User: How does a small protein grip a surface crowded with lysines and arginines, whose long side chains offer both a positive charge and a greasy stalk? The target is the protein component of bacterial ribonuclease P, and the binder is an 86-residue minibinder.

Target sequence: MAEQEHRLVTGIFLLSDNAYTKADRLRKRSEFVQVSQQGRKVQNRYFIACYCPGQNSASRIGITVTKRVGKAVTRNRIKRIVREHFRLNRKCTQPYLDINVIAKKEAVDLTSEEMFHSLNGLFEKIKRACCH

Starting binder: QFVYDLSGFSAEERRALEELDESDEDANDLTDEELERRYGPQLLRYYKEFLAREKAQGNDAAGWDLETFLAFFIMLLEDEEARRRQ

Expert: It has to accommodate those charges along with the nonpolar side chains among them. At the start, the binder's fourth helix lies across target F32, I48, C50 and I102, while the end of its first helix and the following loop meet target K67 and R68. Every structure and change in binding described here is computed rather than measured.

User: Call the best design so far the template. How would the swaps E67G/T68S change its interaction with the target?

Expert: They would greatly weaken it, by prediction, so the starting design remains the template. In helix 4, E67 forms a salt bridge with target R68, and T68 rests against target I48 and K104. Glycine removes the charge and tends to loosen helices, while serine lacks threonine's methyl group. Either could matter, but this candidate has no reliable pose to inspect.

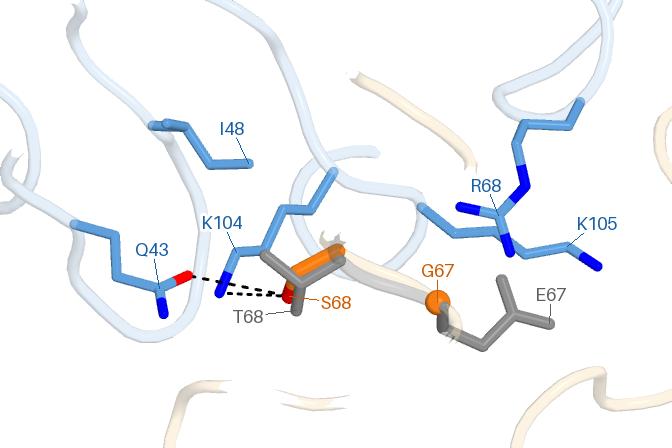
E67G/T68S near target I48, R68, K104 and K105, with old side chains gray, new ones orange and target residues blue. These views use one predicted model apiece and draw its polar contacts as dashes; the text counts only contacts that most of the models share.

User: Is binding preserved, improved or reduced following N59Q/I74F?

Expert: Improved, in the prediction, and both swaps enter the template. In helix 4, F74 leans on target T66 as isoleucine did, but offers a broader surface. Loop residue 59 goes from grazing target R40 to grazing target K41, and E67 gains a salt bridge with target K105. Neither swap can be credited alone.

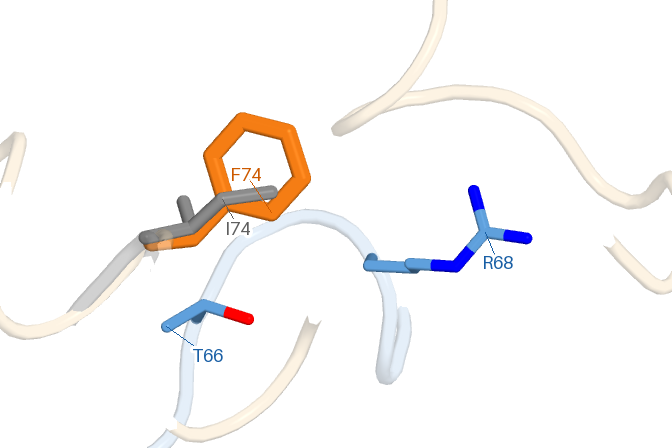
I74F beside target T66 and R68.

User: Is the E22Q/F72Y candidate predicted to be the better binder?

Expert: Yes, predicted better, and it becomes the template. In helix 4, Y72 keeps the ring contacts with target S36 and K41, reaches target C50, and hydrogen-bonds to the target's S36 backbone. In helix 1, Q22 still lies against target K67 but gives up the salt bridge. The tyrosine hydroxyl plausibly helps, though the swaps are not separated.

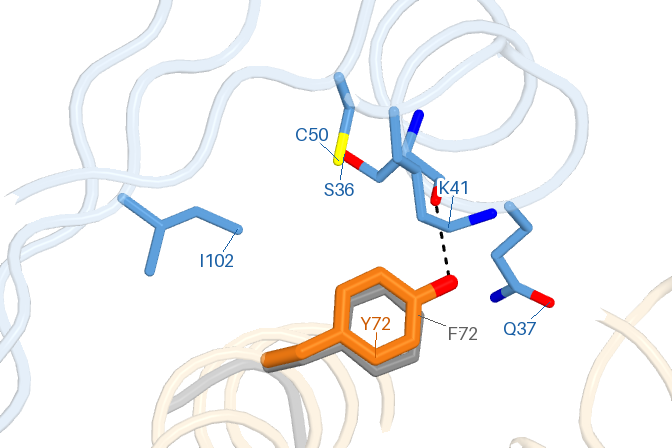
F72Y among target S36, Q37, K41, C50 and I102.

User: Can Y4H/E67D out-bind the template?

Expert: No, it is predicted to fall far short. Y4, in the opening loop, has a backbone hydrogen bond to target Q37, whereas H4 makes no lasting contact. D67 keeps the salt bridges to target R68 and K105, but the shorter acid sits near target E106, a like charge. Helix 1 also loses contacts with target K67 and R68. Keeping the charge apparently does not guarantee keeping the fit.

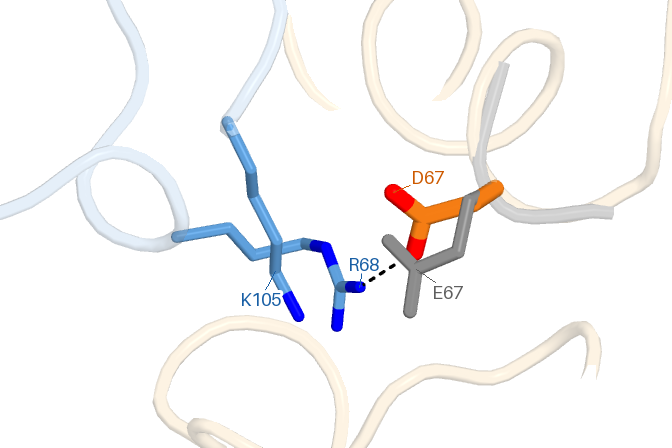
E67D with target R68 and K105.

User: Does M75I/D79N undermine what the template already does well?

Expert: Yes, it lowers predicted binding. Both positions are in helix 4. The flexible M75 reaches target F32, S36, T64 and I102, while the shorter, branched isoleucine reaches only the last two. D79 pairs with target R29 and touches target F32; neutral N79 merely rests on target V33. Lost reach and lost charge could both contribute.

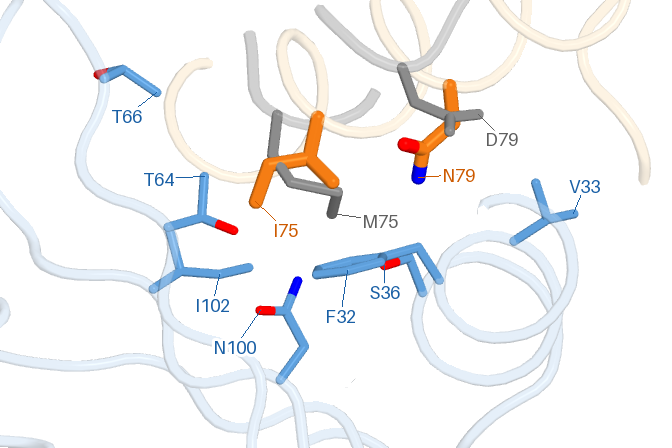
M75I/D79N with target residues including F32, V33, S36, T64 and I102.

User: How would E54R/Q57R change the interaction?

Expert: They would strengthen it, according to the prediction, and both are carried forward. These helix 3 swaps do not explain that directly: R54 gives up glutamate's salt bridge with target K41 and only brushes it, and residue 57 has no steady contact before or after. The gains are elsewhere, with V3 against target V33, D21 against target R68 and Y72 against target I102.

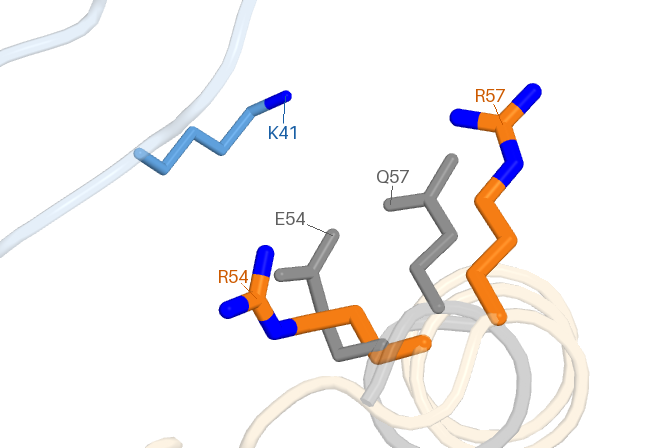
E54R/Q57R near target K41.

User: Is binding preserved, improved or reduced following F9L/D24Q/D26E/R54E?

Expert: Predicted binding is improved, making this the template. E54 again lies against target K41 and restores the salt bridge. In the loop after helix 1, E26 reaches target K105, which the shorter aspartate did not, while Q24 skims target R68 and K105. Loop residue 9 stays off the interface. R53 also gains hydrogen bonds to target Q37 and Q38. The charge pairs may help, but candidates have now advanced with either charge at 54, so that position alone seems not to decide the outcome.

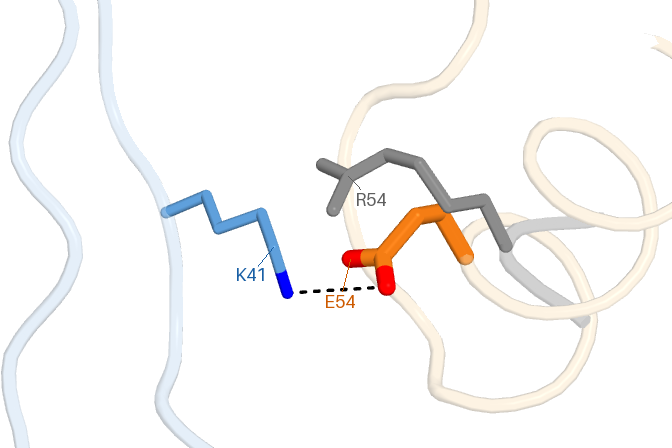
R54E beside target K41.

User: Is D21Y/T68S predicted to be the better binder?

Expert: No, predicted worse. At the end of helix 1, D21 hydrogen-bonds to the target's R68 backbone through both its side chain and its own backbone. Bulky Y21 only leans on that residue, and the nearby S23 loses its bond to it. S68 trades threonine's contacts with target I48 and K104 for a hydrogen bond to target Q43. Both candidates with S68 fare worse, though each carries another swap.

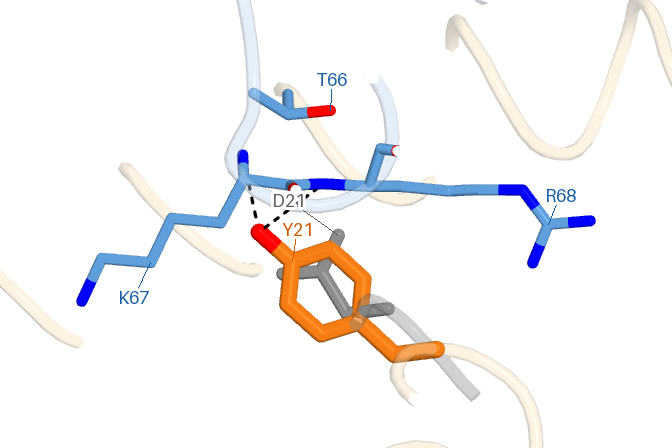
D21Y next to target T66, K67 and R68.

User: Can E54K/D79Q out-bind the template?

Expert: No, its predicted binding falls far short, and no dependable pose emerges. The swaps remove the acids that pair with target K41 and R29. Since arginine was tolerated at 54, suspicion leans toward the loss of D79, or toward losing both acids together.

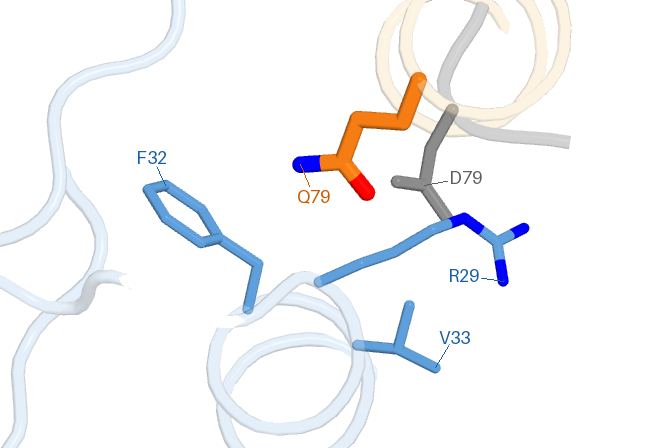
D79Q with target R29, F32 and V33.

User: Does D5S/D79L undermine the template's hold?

Expert: Yes, the modelled binding is weaker. Loop residue 5 makes no steady contact either way. L79 nestles against target R29, F32 and V33, with a backbone hydrogen bond to the arginine, but cannot form the salt bridge. L20 and D21 also lose backbone bonds to target R68. Every candidate that neutralizes D79 does worse, suggesting that its charge matters, though it is never changed alone.

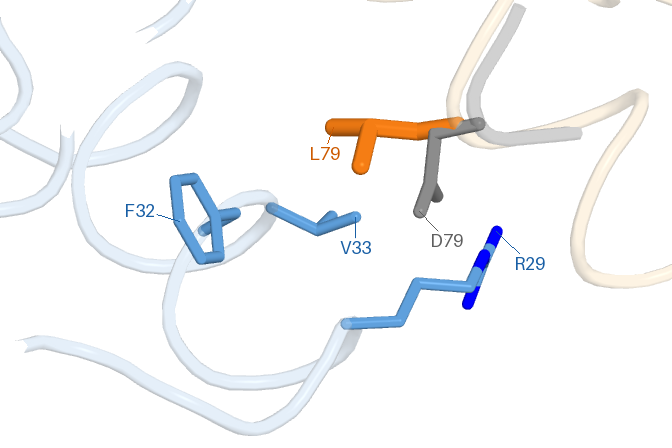
D79L against target R29, F32 and V33.

User: How would V3P/S23N change the interaction?

Expert: They would sharply weaken it in the model. V3 has a backbone hydrogen bond to target Q37; proline, which lacks an amide hydrogen and stiffens the chain, only touches that residue. N23 loses serine's backbone bond to target R68, and L20 and D21 lose theirs too. That pattern suggests the whole turn is dislodged.

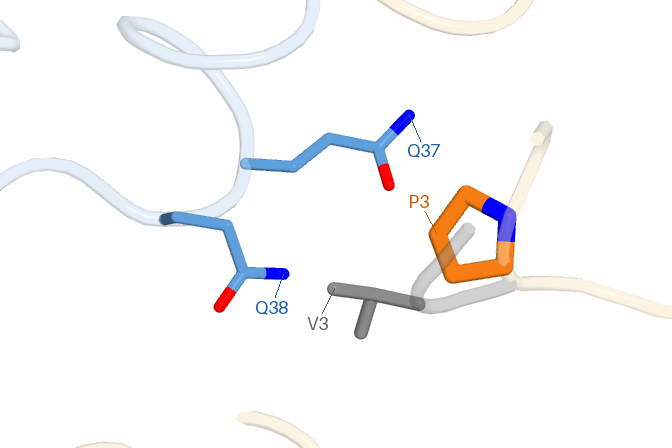
V3P beside target Q37 and Q38.

User: Is binding preserved, improved or reduced following V3P/G63E?

Expert: Reduced, as predicted, though less severely than with V3P/S23N. P3 again loses the bond to target Q37. G63, in the loop before helix 4, has a backbone bond to target Q43, which E63 hardly reaches. Glycine may permit a backbone shape that glutamate resists. The shared proline is suspect, and the larger drop before hints that S23N is the costlier partner.

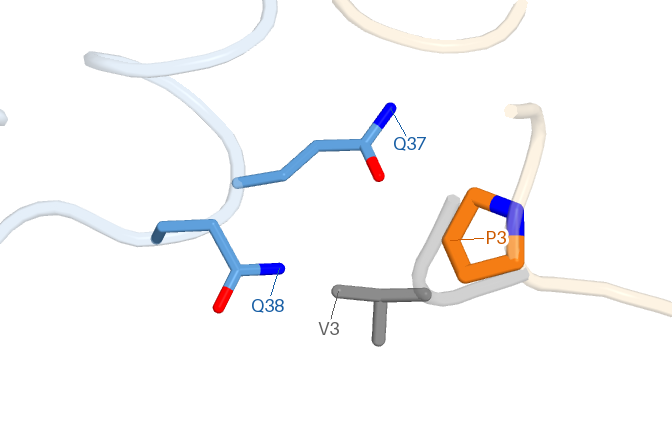
V3P with target Q37 and Q38.

User: Is E13D/E36A predicted to be the better binder?

Expert: No, predicted worse. These positions, in binder helices 1 and 2, have no steady target contact before or after, so direct contacts offer no explanation. R53 loses its hydrogen bonds to target Q37 and Q38, perhaps through a shift in the binder's fold.

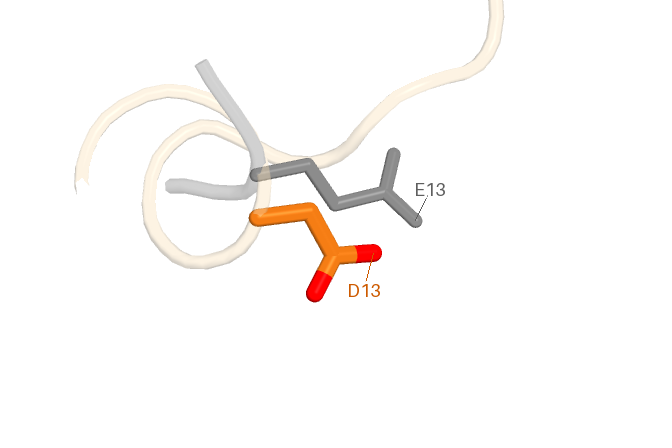
E13D, with no target residue close enough to be drawn.

User: Can A27D/R83E out-bind the template?

Expert: No, it is expected to fall far short. Late in helix 4, E83 replaces a like-charge encounter with target R29 by a salt bridge, which looks favorable. But loop residue 27 loses its light touch on target R68, and L20 and D21 lose their backbone bonds there, although D21 gains a salt bridge to it. New charge pairs apparently fail to compensate for a disturbed turn.

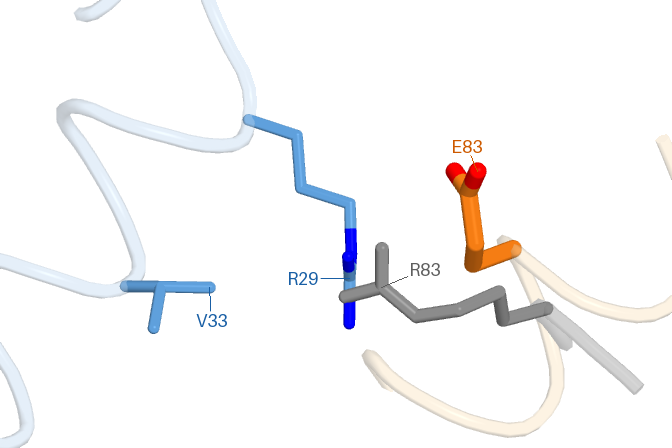
R83E near target R29 and V33.

User: Does E25Q/E78R undermine what the template does well?

Expert: Yes, predicted binding drops steeply, and the candidate cannot be placed with confidence. In the template, loop residue E25 has a backbone bond to target R68, while E78 in helix 4 rests on target T66 and hydrogen-bonds to the target's K67 backbone. Removing both acids and adding an arginine near this positive patch plausibly causes repulsion.

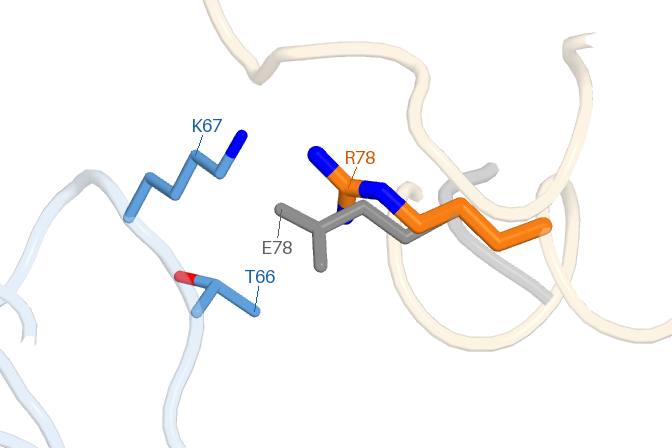
E78R beside target T66 and K67.

User: How would L20M/Q86Y change the interaction?

Expert: They would be expected to weaken it greatly. In helix 1, L20 has a backbone bond to target R68, whereas M20 makes no lasting contact. S23 loses its bond to the same arginine, and E18 its salt bridge with target K67. Terminal residue 86 stays off the interface. Leucine may help position this turn, since methionine offers the same backbone atoms.

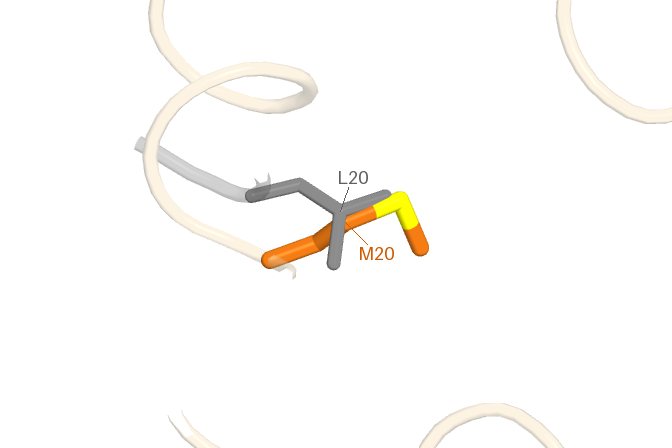
L20M, with the old binder laid onto the new pose and no target residue close enough to be drawn.

User: Which design comes out best overall?

Expert: The template reached with F9L/D24Q/D26E/R54E, which is predicted to bind far better than the start. It carries F9L/E22Q/D24Q/D26E/Q57R/N59Q/F72Y/I74F, with position 54 back at glutamate.

Final binder: QFVYDLSGLSAEERRALEELDQSQEEANDLTDEELERRYGPQLLRYYKEFLAREKARGQDAAGWDLETFLAYFFMLLEDEEARRRQ

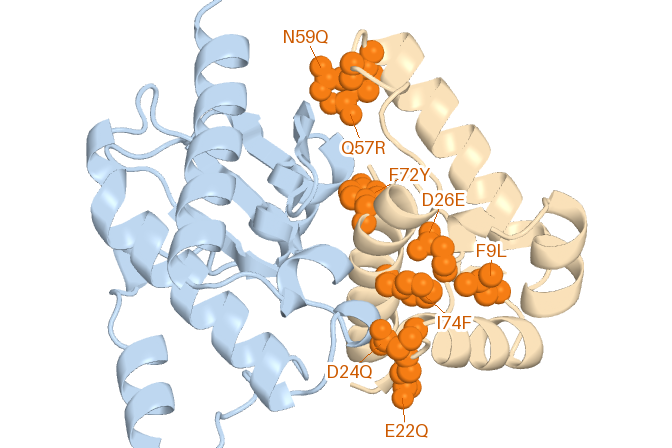
The whole final complex, with the target pale blue, the binder pale orange and side chains that differ from the start as orange spheres.

User: What does this target want from a binder?

Expert: The predictions favor a fourth helix with well-fitted side chains: threonine at 68 against target I48 and K104, tyrosine at 72 by target S36 and C50, phenylalanine at 74 on target T66, and methionine at 75 reaching target F32 and I102. Around these they favor acids, with E67 toward target R68 and K105, E26 toward target K105, E78 at the target's K67 backbone and D79 toward target R29. E54 pairs with target K41 but seems more negotiable.

They also favor intact backbone hydrogen bonds, from L20, D21, S23 and E25 to target R68, from V3 to target Q37 and from G63 to target Q43. They disfavor proline at 3, shortened side chains at 67, 68 or 75, a neutral 79, a positive 78 and, most consistently, disturbing the turn that holds target R68, even in exchange for a salt bridge. Because the swaps always come in groups, each of these preferences is an inference.